User: The target is a fimbrial protein from Pluralibacter gergoviae: MFRFRLRLCTAIFCLSTAAGSVAAGNGDTLTVLFSGHLLRLNKPCTVNDNKEIRIEFGKVGIHNIADGEYIRDISYALKCSGIGDNSRVYMTINAPTTGDDALTLRSDTSGLGVRILREGQPLALNTAIEINPAAPPHLQAQLVADPKAPLVPKAFTASGSLIVEYL

The starting design is an 83-residue minibinder: SKIIIIHIFAIATLGDDDDDDDDLEEAKLKLEALKSYLRILEEKEAENADNEDMKEVYARSKANVRREIAEVEEEIEEEEEDQ

In silico complex, binder last:
Amino acid sequence: MFRFRLRLCTAIFCLSTAAGSVAAGNGDTLTVLFSGHLLRLNKPCTVNDNKEIRIEFGKVGIHNIADGEYIRDISYALKCSGIGDNSRVYMTINAPTTGDDALTLRSDTSGLGVRILREGQPLALNTAIEINPAAPPHLQAQLVADPKAPLVPKAFTASGSLIVEYL
Amino acid sequence: SKIIIIHIFAIATLGDDDDDDDDLEEAKLKLEALKSYLRILEEKEAENADNEDMKEVYARSKANVRREIAEVEEEIEEEEEDQ
Repeated sequence: MFRFRLRLCTAIFCLSTAAGSVAAGNGDTLTVLFSGHLLRLNKPCTVNDNKEIRIEFGKVGIHNIADGEYIRDISYALKCSGIGDNSRVYMTINAPTTGDDALTLRSDTSGLGVRILREGQPLALNTAIEINPAAPPHLQAQLVADPKAPLVPKAFTASGSLIVEYL
Repeated sequence: SKIIIIHIFAIATLGDDDDDDDDLEEAKLKLEALKSYLRILEEKEAENADNEDMKEVYARSKANVRREIAEVEEEIEEEEEDQ
């Protein structure tokens, strides 16, 4: 009777219990949502709101370049979020150089180039420097000329890149 | 590590002195400089074609330069009509 058949009903109850414990795909779904949300929040740095940096010298008197008076601020924004306090941030001005020094950015004009100034001092090109992203360095561009260069009226262009790397 | 690259370009109009008031010639020189920069930007884009993080940066930069070219071209047309 009676107790043997109850054990058979208990086996059916165990099957029902196993089905009930299949529950919980809900936890997996929630975990995926939070993981996706965290990946979206993990945007480390942006430079200049992804806009190019433009330096306009305007009208330049050829005879005045040698005095070093053509200096322009390089306006850029550096915004770093979601990097750790121990993260190290490096900046490089990457550009082709002219002559033997690492200081003069080559232009489309022979004998005329650009020097980048960090806090008023010449910055070596193609060389990483460590920076504080909360207080980015003040950068300026200065026109520099070979005093022997036979400059003539023309358009002047020069280009390079600002590179930010963080670990 | 992660690398972010933003392009820098410098432009000027060279003249015998910096108080030259030939605005039409200055505008034409600026247009020449912007077109030269657009070509450089397209070359850099091609060199970095496999960098997905830079694709939007290049697209934005080209759009900005093309818009400036159009503005300067309109300025030149207006100056030539007034001449």

Where does it sit?

Model: Its first strand pairs between target segments Ile53–Ile62 and Lys154–Tyr166, with its helices alongside. All structures and binding outcomes here are computed predictions, not measurements. Mutations name binder residues; their contact partners are the target's.

User: Gly15 pairs with the target backbone, and Asp18 hydrogen-bonds to Tyr70 near Glu69. Does p.Gly15Phe + p.Asp18Pro improve binding over the start?

Model: Yes, predicted binding improves, making this the reference, the design that further mutations build on. Phe15 rests against Lys59 and Pro18 against Gly61. Added packing or less repulsion from Glu69 may contribute.

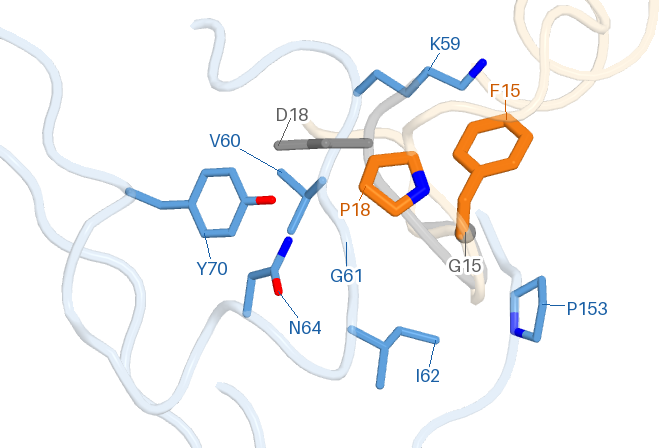
p.Gly15Phe + p.Asp18Pro, with old side chains gray, new ones orange, and target residues including Lys59 and Gly61 blue. In every panel, a dashed line is a polar contact in that particular model; only those that persist from model to model count as bonds in the text.

User: Ile6 touches Val47 and Ile53, Ala12 touches Phe57 and Phe156, and Leu41 grazes Glu52. What is the impact of p.Ile6Val + p.Ala12Lys + p.Leu41Phe?

Model: Strongly negative, the prediction suggests. No reliable bound arrangement emerges, so crowding by the long, charged lysine is only a guess.

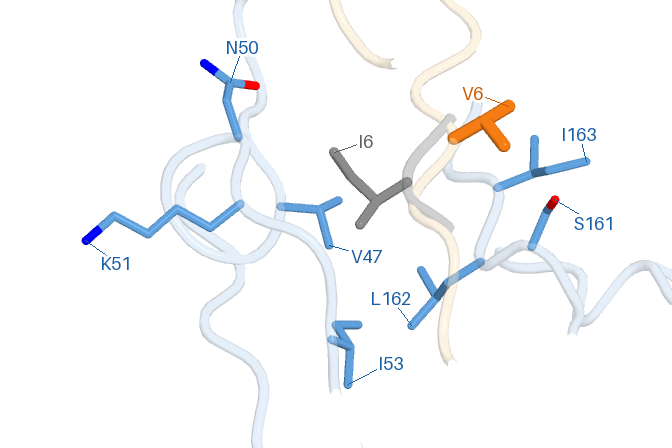
p.Ile6Val near target Val47, Ile53 and Leu162.

User: Leu29 contacts Lys154, while Ile40 brushes Thr157 and Ser159. Where does p.Leu29Phe + p.Ile40Leu land?

Model: Predictions put it on par with the reference, which stays. Phe29 adds Pro153 and Ala155, perhaps offset by binder Ser36 losing its hydrogen bond to Thr157.

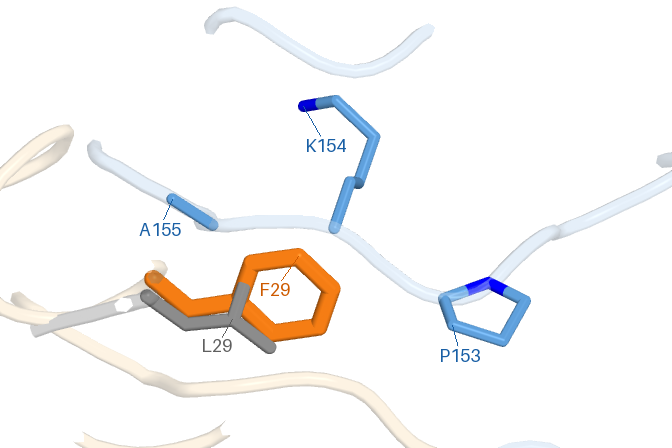
p.Leu29Phe beside target Pro153, Lys154 and Ala155.

User: Lys44 has no lasting contact. Is p.Lys44Phe tighter, looser or the same?

Model: Tighter, as modelled, and it becomes the reference. Phe44 lies against Ser159, probably helping the helix cover that target strand.

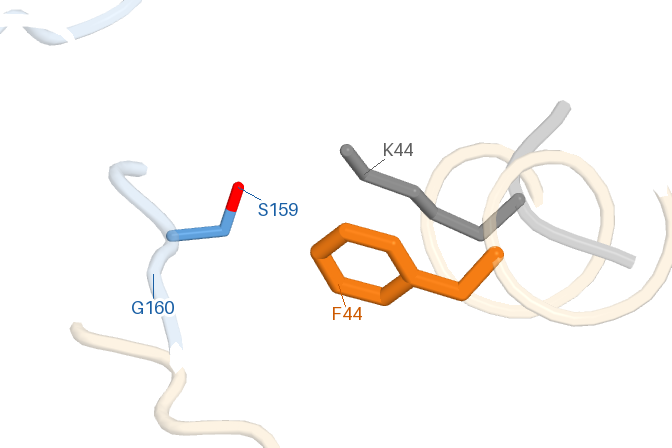
p.Lys44Phe beside target Ser159 and Gly160.

User: Ser36 hydrogen-bonds to Thr157. Does p.Ser36Tyr improve on the reference?

Model: No, predicted binding declines sharply. Tyr36 touches Asp108 and Thr157, but the hydrogen bond goes and binder Phe44 leaves Ser159. The ring may wedge the helix away.

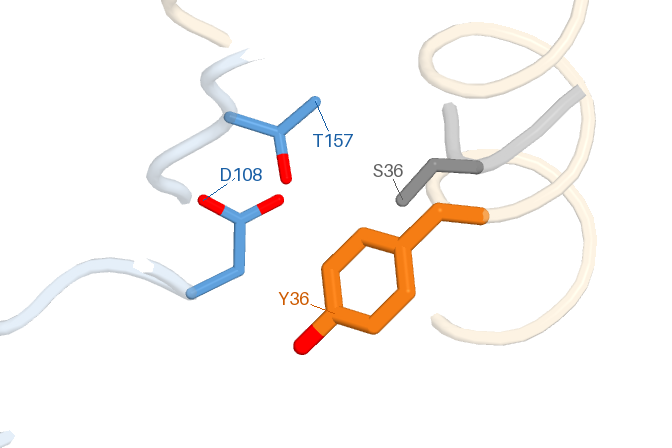
p.Ser36Tyr with target Asp108 and Thr157.

User: Phe9 contacts Glu52 and Ser159, and Val57 contacts Asn50. How does p.Phe9Tyr + p.Val57Phe affect binding?

Model: The expected effect is negative. Tyr9 adds Arg54, and binder Phe57 adds Lys51 and Glu52, yet binder His7, Ile8 and Phe44 lose contacts. Extra bulk may disturb the fit.

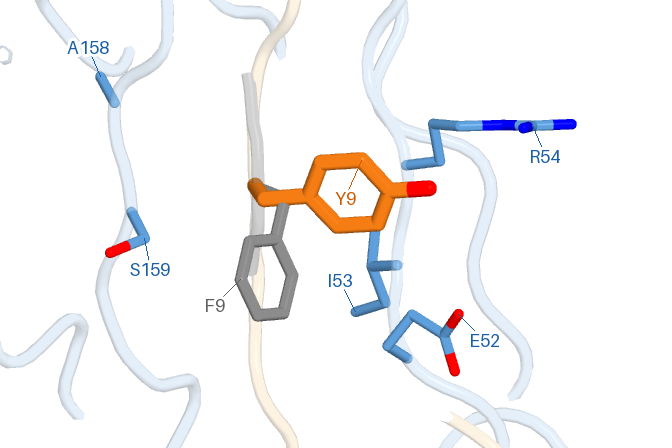
p.Phe9Tyr near target Glu52, Arg54 and Ser159.

User: His7 hydrogen-bonds to Ser161, Asp17 grazes Lys59, and Leu29 meets Lys154. Where does p.His7Tyr + p.Asp17Tyr + p.Leu29Glu stand?

Model: Far below the reference in predicted binding. Tyr17 reaches His63 and Glu29 bonds to Ala155's backbone, but binder positions 7, 13 and 20 lose hydrogen bonds, possibly outweighing those gains.

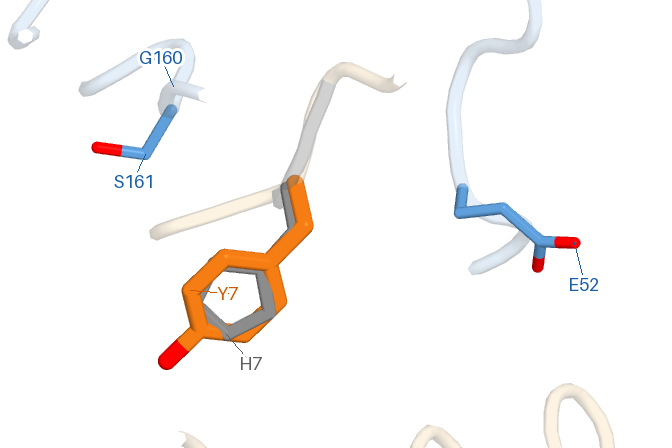
p.His7Tyr beside target Glu52 and Ser161.

User: Ile11 touches Glu56, Ala33 skims Ala155–Thr157, and Asp53 forms a salt bridge with Lys43. What is the verdict on p.Ile11Thr + p.Ala33Met + p.Asp53Phe?

Model: Looser, by prediction. Phe53 meets Asn50, while Met33 remains peripheral. Losing the salt bridge and the Glu56 packing could explain it.

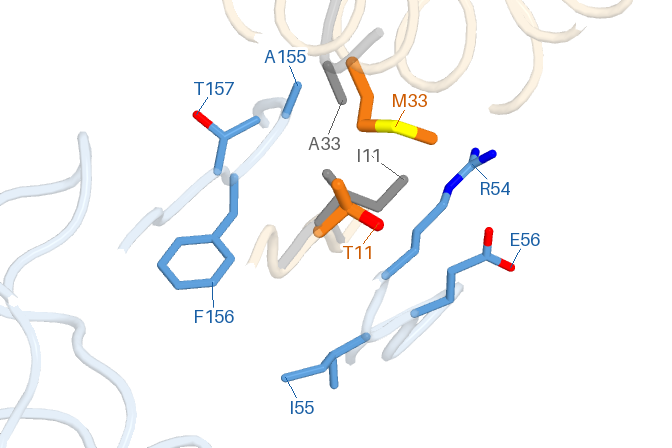
p.Ile11Thr + p.Ala33Met near target Glu56, Ala155 and Phe156.

User: Asp16 touches Pro153, Asp20's backbone bonds to Lys59, and Glu68 pairs with Arg54. Does p.Asp16Gly + p.Asp20Ser + p.Glu68Arg improve binding?

Model: No, computed binding falls steeply. Ser20 keeps its bond, Gly16 makes little contact, and Arg68 pairs with Glu56 but sits near Arg54. That repulsion or a floppier loop may hurt.

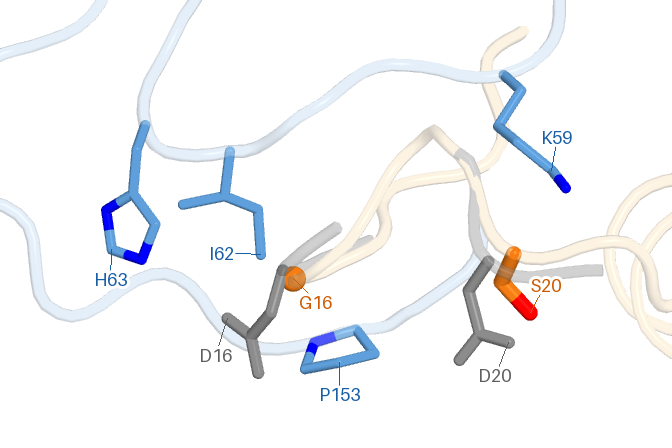
p.Asp16Gly + p.Asp20Ser near target Lys59 and Pro153.

User: Thr13's side chain hydrogen-bonds to Gly58, and Ser61's to target Glu52; the binder's own Glu52 has no steady partner. What effect has p.Thr13Ile + p.Glu52Asp + p.Ser61Ala?

Model: A negative one, as modelled. Both bonds vanish, backbone pairing persists, and Asp52 stays unengaged. Isoleucine's bulk or the missing serine hydroxyl might be responsible.

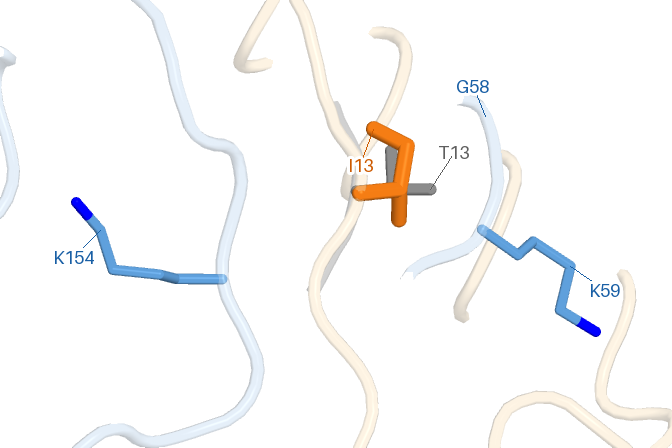
p.Thr13Ile beside target Gly58 and Lys59.

User: Asp17 only brushes Lys59. Where does p.Asp17Glu land?

Model: Level in predicted binding, so the reference stays. Glu17 finds no stable partner, suggesting this acid's length matters little.

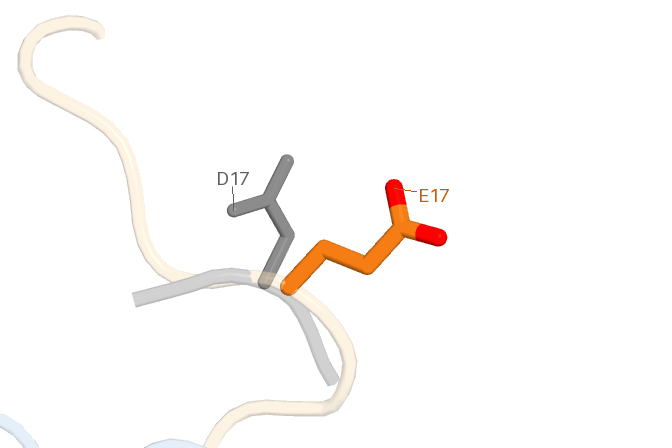
p.Asp17Glu, with no target residue close enough to draw.

User: Ile4 touches Val47, Leu14 nestles among Val60, Ile62, Leu112 and Phe156, and binder Glu52 is free. Is p.Ile4Ser + p.Leu14Phe + p.Glu52Gln tighter, looser or unchanged?

Model: Much looser, the prediction says. Ser4 trades Val47 for a bond to Cys45's backbone, Phe14 adds Ile65, and Gln52 stays free. Lost hydrophobic packing or an overfilled pocket is plausible.

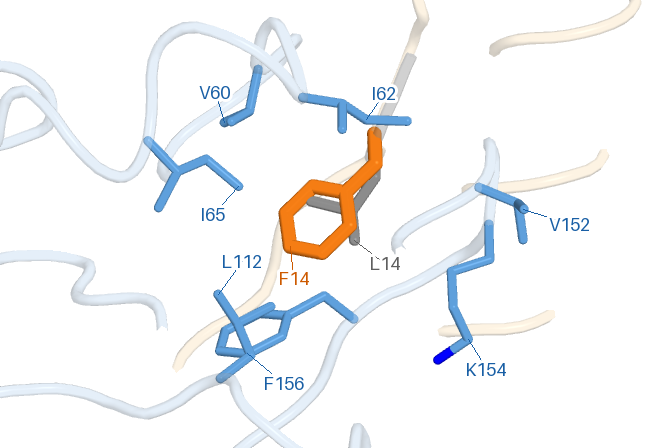
p.Leu14Phe among target Val60, Ile62, Ile65, Leu112 and Phe156.

User: Ile4 meets Val47, Ile11 meets Glu56, and Thr13 bonds to Gly58. Does p.Ile4Val + p.Ile11Leu + p.Thr13Val improve binding?

Model: Yes, predicted binding improves, giving a new reference. Val4 adds Cys45, Leu11 shifts to Arg54 and Thr157, and Val13 leans on Lys59. Together, their packing seems to outweigh the hydrogen bonds lost at binder positions 13 and 36.

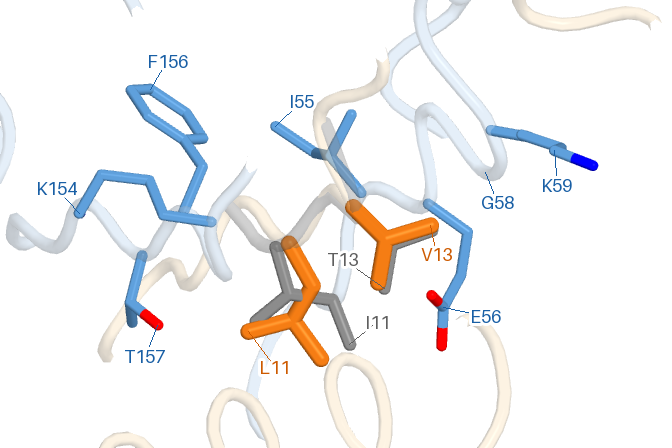
p.Ile11Leu + p.Thr13Val near target Glu56, Lys59 and Thr157.

User: Val4 contacts Cys45 and Val47, Ala12 contacts Phe156, and Glu32 grazes Ala155. What is the impact of p.Val4Leu + p.Ala12Leu + p.Glu32Tyr?

Model: It is expected to be strongly negative. Leu4 and Tyr32 gain no partners. Leu12 adds Phe57, Val60 and Leu143, but binder Ile8 and Ala10 lose packing, suggesting that bulk lifts the strand.

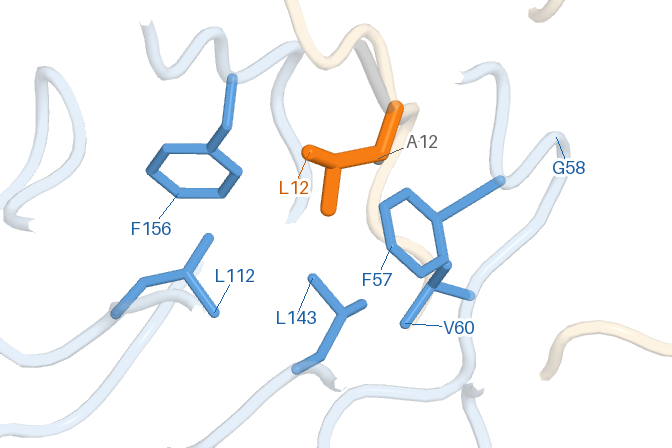
p.Ala12Leu among target Phe57, Val60, Leu143 and Phe156.

User: Ala10 touches Phe57, Tyr37 engages Glu52 and Arg54, and Phe44 covers Ser159. Where does p.Ala10Ser + p.Tyr37Ala + p.Phe44Leu land?

Model: Far below the reference, as computed. Those contacts disappear, as does binder Asp53's salt bridge. New helix contacts with Thr157, Asn50 and Glu52 apparently cannot compensate, though no mutation can be singled out.

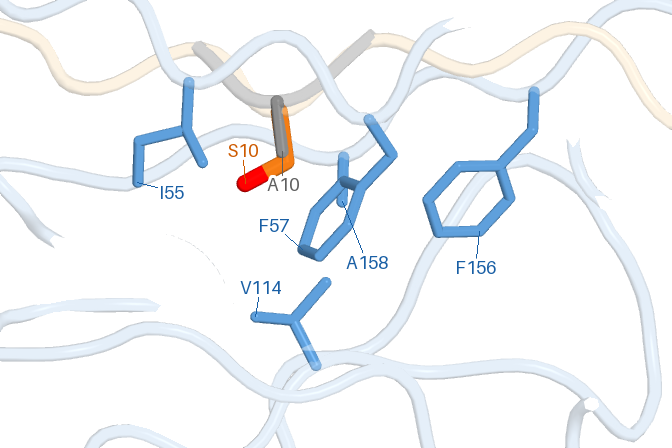
p.Ala10Ser near target Ile55, Phe57 and Ala158.

User: Which design is best overall?

Model: The one carrying p.Ile4Val + p.Ile11Leu + p.Thr13Val + p.Gly15Phe + p.Asp18Pro + p.Lys44Phe, predicted to bind far better than the start: SKIVIIHIFALAVLFDDPDDDDDLEEAKLKLEALKSYLRILEEFEAENADNEDMKEVYARSKANVRREIAEVEEEIEEEEEDQ

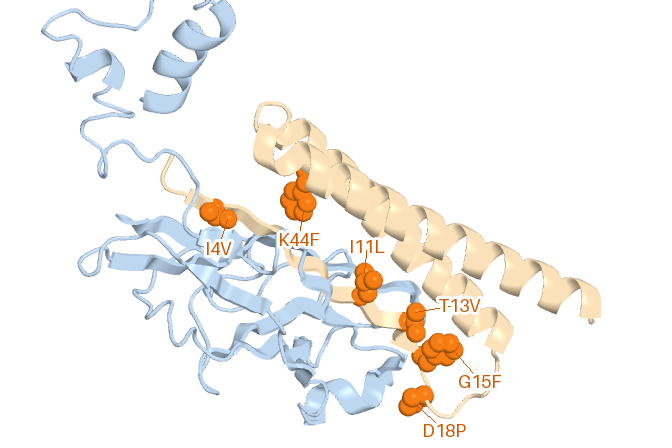
The final complex, with the target pale blue, the binder pale orange and changed side chains as orange spheres.

User: What does this target want from a binder?

Model: The predictions favor a strand paired along both edges, with aliphatic binder residues Val4, Ile6, Ile8 and Leu14 filling a hydrophobic groove, and small Ala10 and Ala12 facing target phenylalanines. They also favor nonpolar Leu11, Val13, Phe15 and Pro18 on the binder, though only tested in combinations.

On the binder's helices, the clearest preferences are phenylalanine over lysine at 44 and serine over tyrosine at 36. The favored design also keeps Tyr37 against target Glu52, and acidic Asp53 and Glu68 opposite target Lys43 and Arg54.

Combined mutations suggest avoiding larger side chains at binder positions 12 and 14, polar ones at 4 and 10, and added bulk that unseats existing packing.